User: The target is an ACT domain-containing protein from Bacteroidota.

Target sequence: MSSEGNRIVSAKWTTHKILSFLTRIRIMGIDKIGMFNEISNLISKELSINMRTINIEVHDGIFEGILDLYVHNTKDLNNLIMNLIKIKGIDSVRRIETIEG

Starting minibinder: EDEEEEEEEEEEKEIFRRQAKILNLIFALFAKVRDKGERSRLSIDLYGNGTLTIEYSDGRRVIFRLELANNN

Backbone model:
């Protein structure tokens, strides 16, 4: 009965991975104070969406961000996009295809 | 028995808090240094390392390495 069973722990990790899909979005807008903090707080704190990579380029007061995110389904992705576009200074948010593919 | 599940939920909440905190620090650095260059790129792999690249008008680049790995 010494249940130092490693099997139970392994099963829980696998279930979480199956429920998420890697998705890439492109965000374009105006580079202003606090912009990227607002974006990351929305994604991480408010929507609890797991971020994998973040790529941001800034020049001439304009930014382009490409984010890789783990979402559970298309509805969660669309909800994220709708919330992102409401942030002042964001001009567009679009799902794009991942490079691997 | 069910203590492992509660522990995992608490770890998940902690992960999102750490993620937000680390990103806020990185974005503060990014804001501080990007005025010095004509073009700036920030690349973060939250499962690995990141880079911050500042490109100056003469084409020179300065690269900062960001360690995002968690130590245990």
């Amino acid at each position: 009965m010494s249940s130092e069973g490693n099997r139970i722990v392994s099963a829980k990790w696998t279930t979480h991975k199956i429920l998420s899909f890697l998705t890439r979005i492109r965000i374009m807008g105006i580079d202003k104070i606090g912009m990227f903090n607002e974006i990351s707080n929305l994604i991480s704190k408010e929507l609890s969406i797991n971020m994998r990579t973040i790529n941001i380029e800034v020049h001439d007061g304009i930014f382009e961000g490409i984010l890789d995110l783990y979402v559970h389904n298309t509805k969660d992705l669309n909800n994220l996009i709708m919330n992102l576009i409401k942030i002042k200074g964001i001009d567009s948010v679009r799902r794009i295809e991942t490079i691997e593919g | 028995e069910d203590e492992e599940e509660e522990e995992e939920e608490e770890e998940e909440k902690e992960i999102f808090r750490r993620q937000a905190k680390i990103l806020n620090l990185i974005f503060a650095l990014f804001a501080k240094v990007r005025d010095k260059g004509e073009r700036s790129r920030l690349s973060i792999d939250l499962y690995g390392n990141g880079t911050l690249t500042i490109e100056y008008s003469d084409g020179r680049r300065v690269i900062f390495r960001l360690e995002l790995a968690n130590n245990n």

Advisor: All structures and outcomes here are computed predictions, not experimental measurements.

User: What does I15L do?

Advisor: It leaves predicted affinity about unchanged and is not kept. Neither Ile15 nor Leu15 in the binder's helix touches the target steadily, though the pose shifts and binder Asn24 settles against target Asn37.

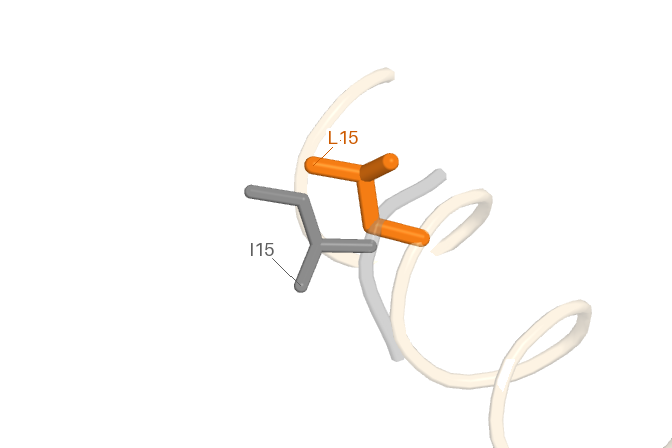
I15L, with the old side chain gray and the new one orange; target residues, blue in the close-ups, are too distant to appear here. Each close-up shows one of several predicted models, with close polar atoms joined by dashes; the discussion ignores those that don't recur across predictions.

User: And F27K+I44D+L46M+Y47F?

Advisor: This candidate underperforms badly in silico, with no reliable pose. Binder Phe27 had rested on target Phe36, Asn37, Ser40 and Ile56, while binder Ile44, Leu46 and Tyr47 lay along the target's strand. Charges at 27 and 44 probably suit these largely hydrophobic spots poorly, but neither is tested alone.

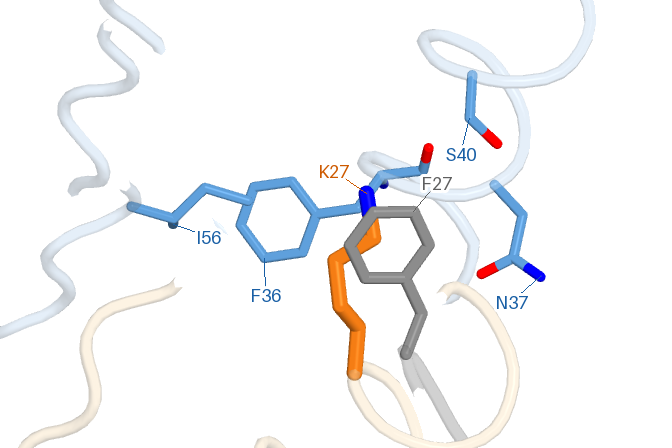
F27K laid onto the earlier pose, with target Phe36, Asn37, Ser40 and Ile56.

User: What about R41T+I44V+D45L+Y47G?

Advisor: Predicted affinity holds level, so the starting design stays. The binder's Thr41 and Leu45 trade salt bridges with target Glu57 and Arg52 for packing, and Gly47 gives up the tyrosine's contacts. Val44 keeps the backbone hydrogen bond to target Ile54, suggesting that strand pairing matters more than these particular side chains.

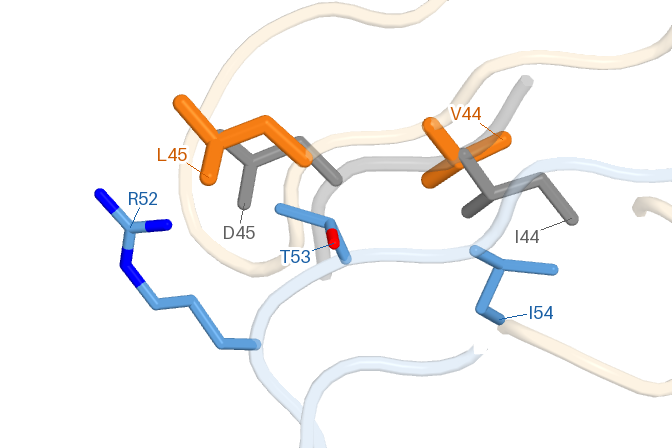
I44V and D45L beside target Arg52, Thr53 and Ile54.

User: How does E8P+R39V+L42M+L46P fare?

Advisor: It is expected to reduce affinity sharply, and its placement is uncertain. Valine cannot make binder Arg39's salt bridge to target Glu57. Proline has no amide hydrogen, so it could disrupt the helix at 8 or Leu46's backbone pairing with target Arg52. Any of these might contribute.

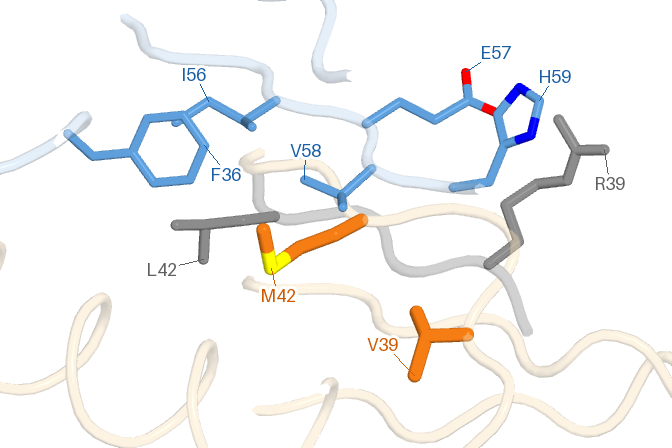
L42M and R39V laid onto the earlier pose, with target Phe36, Ile56, Glu57, Val58 and His59.

User: And E4D+L42M?

Advisor: The two designs tie in silico, and neither edit is kept. Binder Glu4 only grazed the target, and Met42 preserves leucine's packing and backbone bond with target Ile56. Binder Phe27 and Ser43 lose contact with target Asn37 and Asn55, respectively, at no evident cost.

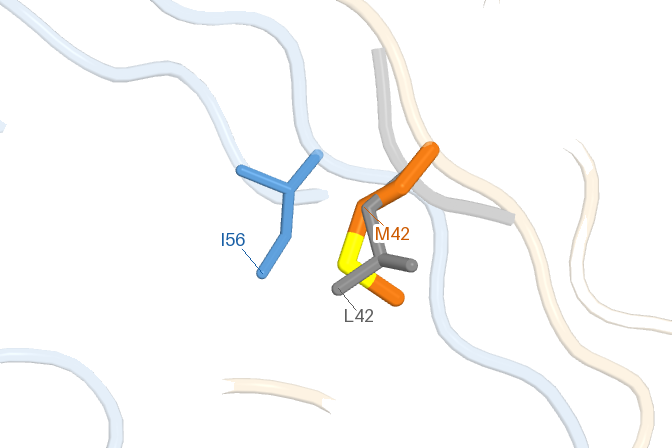
L42M beside target Ile56.

User: What happens with R41I?

Advisor: A large reduction in affinity is expected, and no dependable pose emerges. The binder's strand loses Arg41's salt bridge to target Glu57. Threonine also lost it in a tolerated combination, so that is an incomplete explanation. A wholly nonpolar side chain may sit worse beside the glutamate.

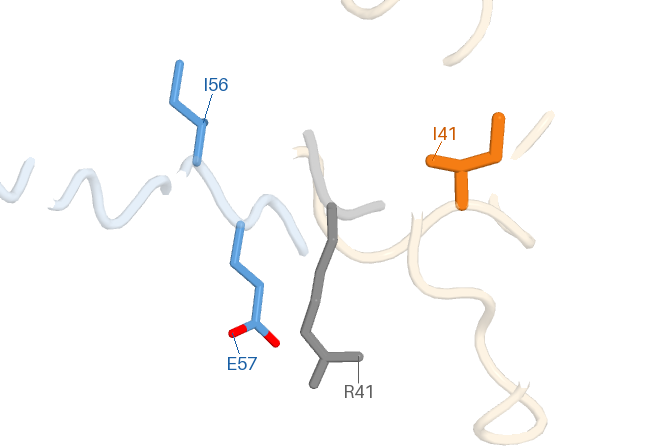
R41I laid onto the earlier pose, with target Ile56 and Glu57.

User: What about A20R+D45S?

Advisor: The pair underperforms severely in silico, without a credible pose. Binder Ala20 lay against target Lys45, where arginine would add bulk and like charge. That seems the likelier problem, since Asp45's salt bridge to target Arg52 was dispensable earlier, but the edits are not separated.

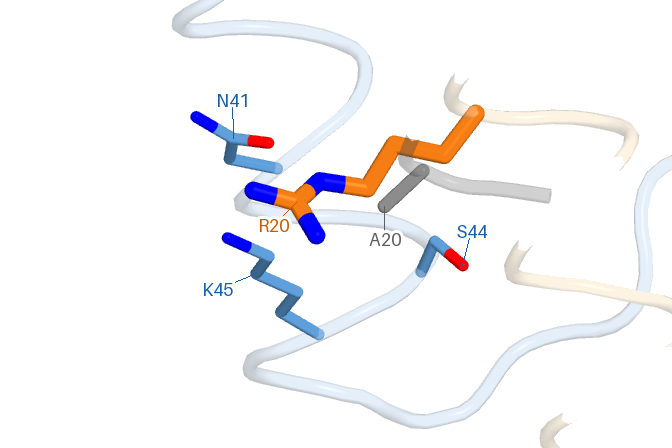
A20R laid onto the earlier pose, with target Asn41, Ser44 and Lys45.

User: And F30M+Y47G?

Advisor: This is expected to reduce affinity, and the pose is uncertain. Binder Phe30 had covered target Phe36, Ile56 and Val58, while Tyr47 met target Asn50, Arg52 and Tyr70. Because Gly47 was tolerated before, suspicion falls on replacing the rigid ring at 30 with flexible methionine.

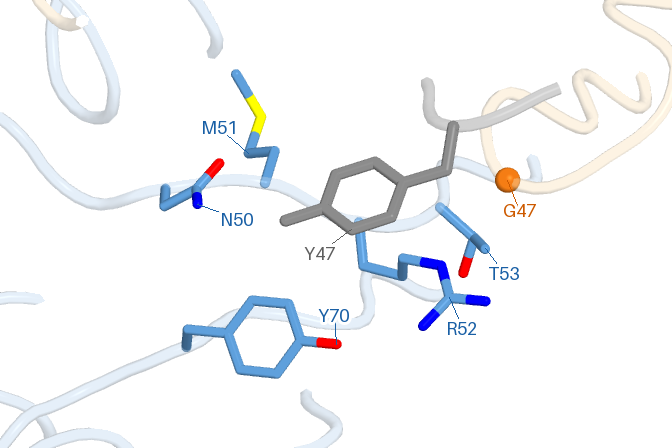
Y47G laid onto the earlier pose, with target Asn50, Met51, Arg52, Thr53 and Tyr70.

User: What does F16A do?

Advisor: It is expected to enhance affinity and becomes the best design so far. Binder Phe16 lay on the target's Ser48–Asn50 loop, with a backbone hydrogen bond to Ser44. Ala16 simply nestles against Ser44 and Ser48. Elsewhere, binder Glu12 gains a hydrogen bond to target His72, and Ala20 leaves target Lys45. The smaller side chain may let the helix seat better.

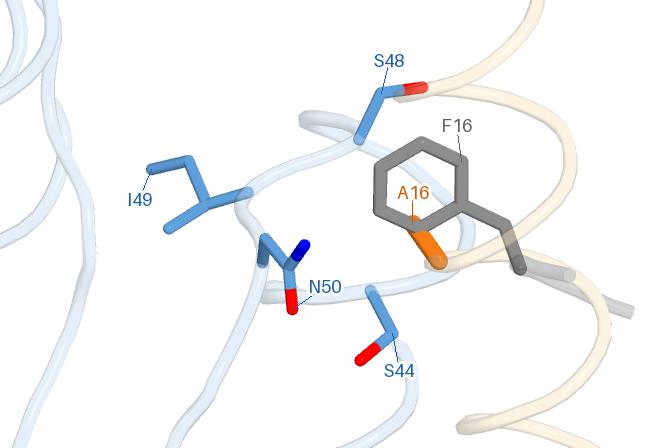
F16A beside target Ser44, Ser48, Ile49 and Asn50.

User: And L46F on top of that?

Advisor: No real change in affinity is predicted, so it is set aside. Binder Phe46 keeps leucine's backbone bond to target Arg52 and packing on Met51, and also reaches target Ile54. The ring apparently fits without adding much.

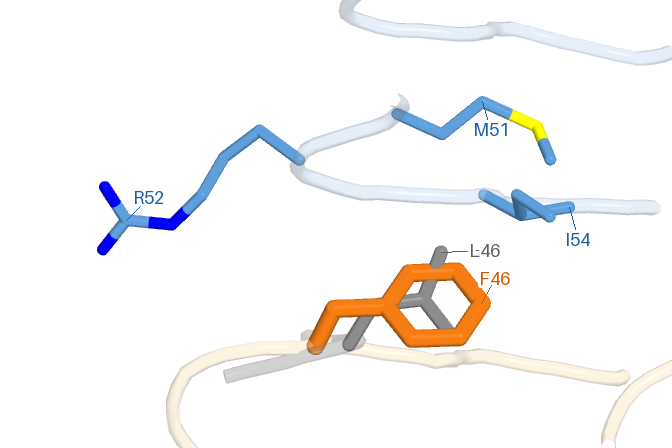
L46F beside target Met51, Arg52 and Ile54.

User: How about Q19E+R41T?

Advisor: It underperforms the best design so far in silico. Binder Glu19 retains glutamine's hydrogen bond to the target's Met51 backbone, but loses the packing there and a hydrogen bond to Asn50. Thr41 touches target Glu57 without a salt bridge. Binder Ala20 regains target Lys45, which apparently does not compensate.

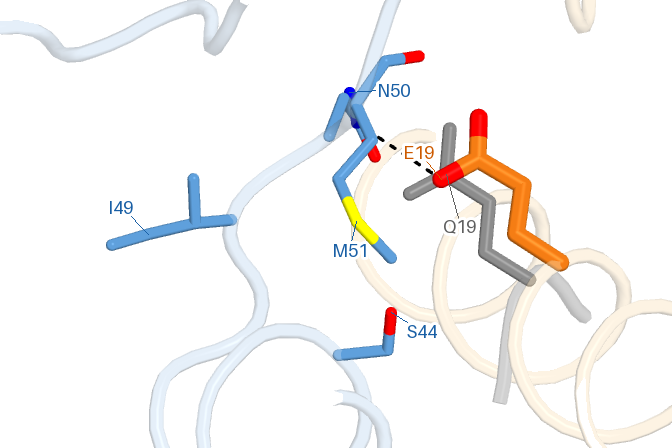
Q19E beside target Ser44, Ile49, Asn50 and Met51.

User: What about G37A+I44V+L46F+E67P?

Advisor: This candidate outperforms in silico, and all four edits carry forward. Binder Val44 and Phe46 maintain the backbone pairing with target Ile54 and Arg52, while Arg34 gains packing on target Phe36. Ala37 and Pro67 sit in binder loops without steady target contact and might stiffen them. No single edit can take the credit.

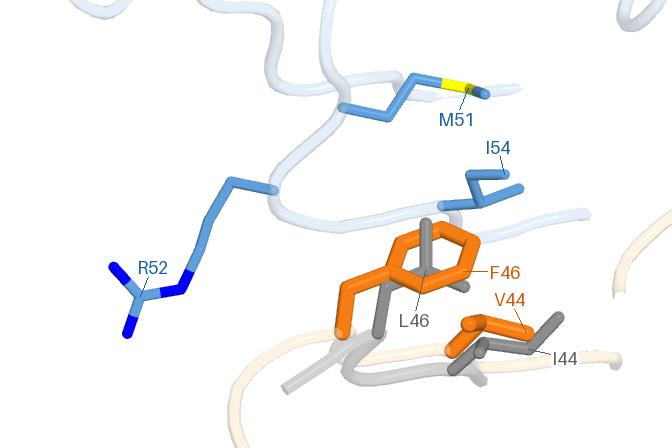
L46F and I44V, with the old binder laid onto the new pose, beside target Met51, Arg52 and Ile54.

User: And A16P+L23F?

Advisor: Together they are expected to reduce affinity greatly. Binder Pro16 adds target Ile49 to alanine's contacts, and Phe23 meets target Ser40, Met51 and Ile54 as leucine did. However, binder Phe27 loses target Asn37 and Arg34 loses target Phe36. A proline kink or the larger ring may unseat the helix.

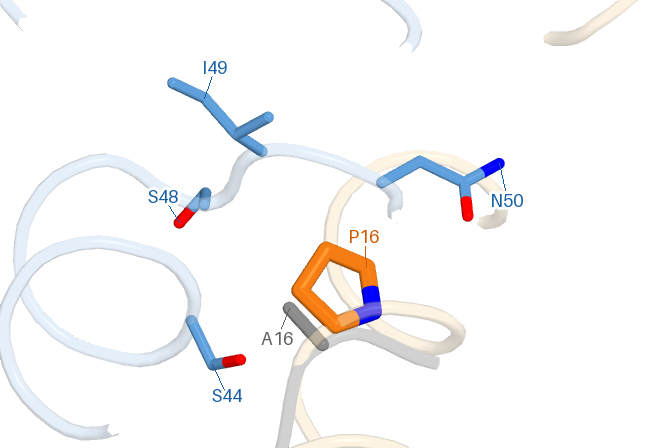
A16P beside target Ser44, Ser48, Ile49 and Asn50.

User: What does D2Y+Q19F+A20N+V44R give?

Advisor: It underperforms by a wide margin in silico, with no trustworthy pose. Phenylalanine lacks binder Gln19's means of hydrogen bonding to target Met51, Asn20 adds bulk near target Ser44, and Arg44 brings charge beside target Ile54. Each is a plausible cause, whereas binder Asp2 had no steady contact to lose.

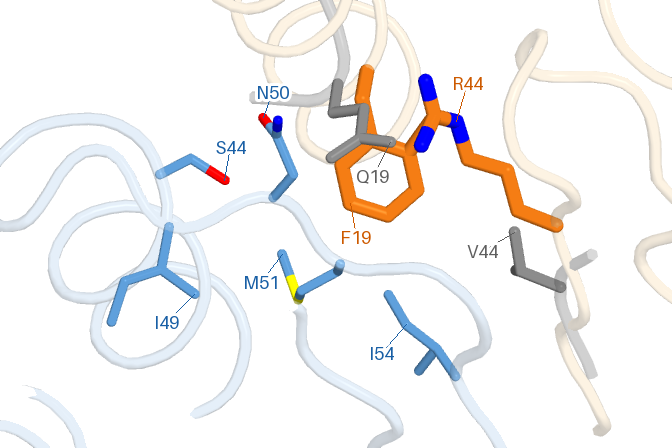
Q19F and V44R with target Ser44, Ile49, Asn50, Met51 and Ile54.

User: How about I15L+Q19Y?

Advisor: Affinity is expected to fall. Binder Ile15 packs on target Asn50 in the best design so far, and Gln19 bonds to and rests on target Met51. Neither replacement holds a steady contact. I15L was neutral earlier, which points toward the tyrosine, although Ile15 had no contact to lose then.

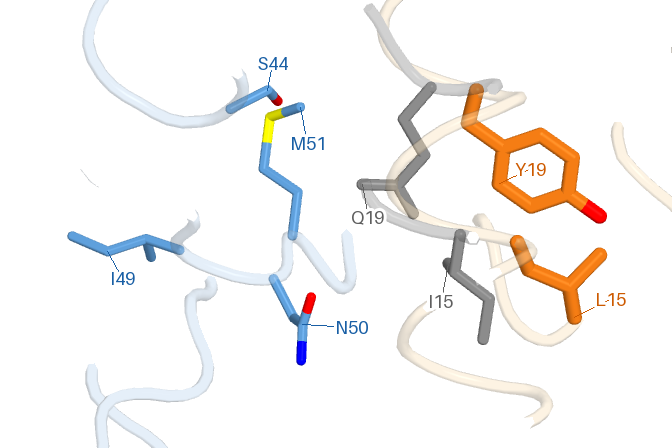
Q19Y and I15L with target Ser44, Ile49, Asn50 and Met51.

User: And D2G+S40A+D45L+Y47G?

Advisor: It performs about equally in silico and is not adopted. Binder Ala40 keeps the backbone bond to target Val58, which needs no serine hydroxyl. Leu45 again swaps the salt bridge with target Arg52 for packing, while Gly2 and Gly47 make no lasting contact. Binder Glu8 newly touches target Lys17.

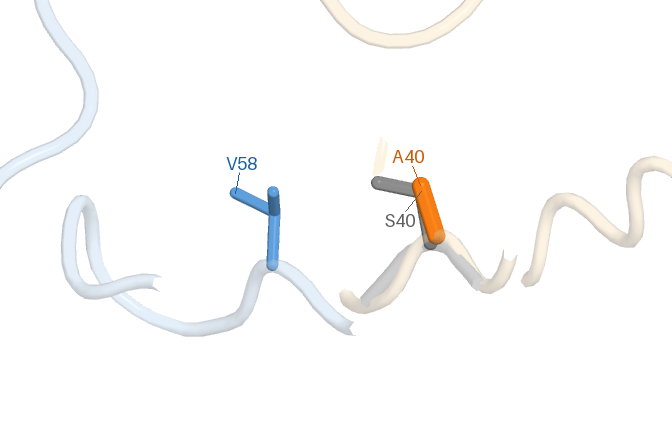
S40A beside target Val58.

User: What about Q19E+I54V?

Advisor: This pair is expected to enhance affinity and is kept. Binder Glu19 now retains both the packing on target Met51 and the hydrogen bond to its backbone. The binder's own residue 54, in its second strand, makes no steady target contact before or after. The contacts do not explain the gain, and since Q19E also appeared in a losing pair, glutamate is not necessarily better.

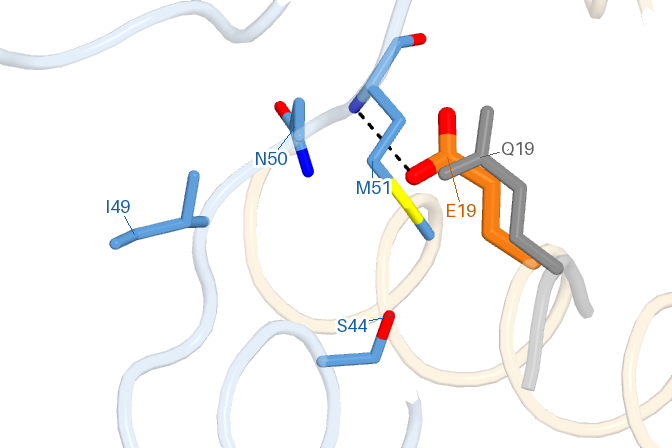
Q19E beside target Ser44, Ile49, Asn50 and Met51.

User: Which design is best overall, and what does this target want?

Advisor: The best carries F16A+Q19E+G37A+I44V+L46F+I54V+E67P. It far outperforms the start in silico, with a confidently predicted interface.

Final sequence: EDEEEEEEEEEEKEIARREAKILNLIFALFAKVRDKAERSRLSVDFYGNGTLTVEYSDGRRVIFRLPLANNN

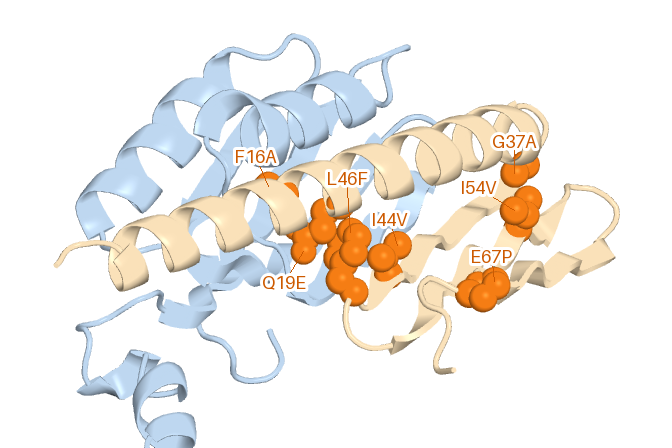
The final complex, with the target pale blue, the binder pale orange and side chains that differ from the start as orange spheres.

The predictions favor a binder that pairs a strand with the target's and lays a helix alongside. Binder positions 40, 42, 44 and 46 supply backbone hydrogen bonds to target Val58, Ile56, Ile54 and Arg52. Hydrophobic side chains suit the last three: leucine or methionine at 42, isoleucine or valine at 44, and leucine or phenylalanine at 46. Binder Arg39 and Arg41 complement target Glu57, while positions 45 and 47 appear more forgiving.

On the helix, the predictions favor keeping Leu23, Phe27 and Phe30 over the target's hydrophobic patch of Phe36, Met51, Ile54, Ile56 and Val58, with binder Arg34 pairing with target Asp31. They prefer small alanine at 16 and 20, and glutamine or glutamate at 19 to reach target Met51.

Isoleucine at 41 is disfavored on its own. From combined edits only, the predictions also argue against charge at 27 or 44, aromatic rings at 19, bulk at 20, and proline within the helix or at 46.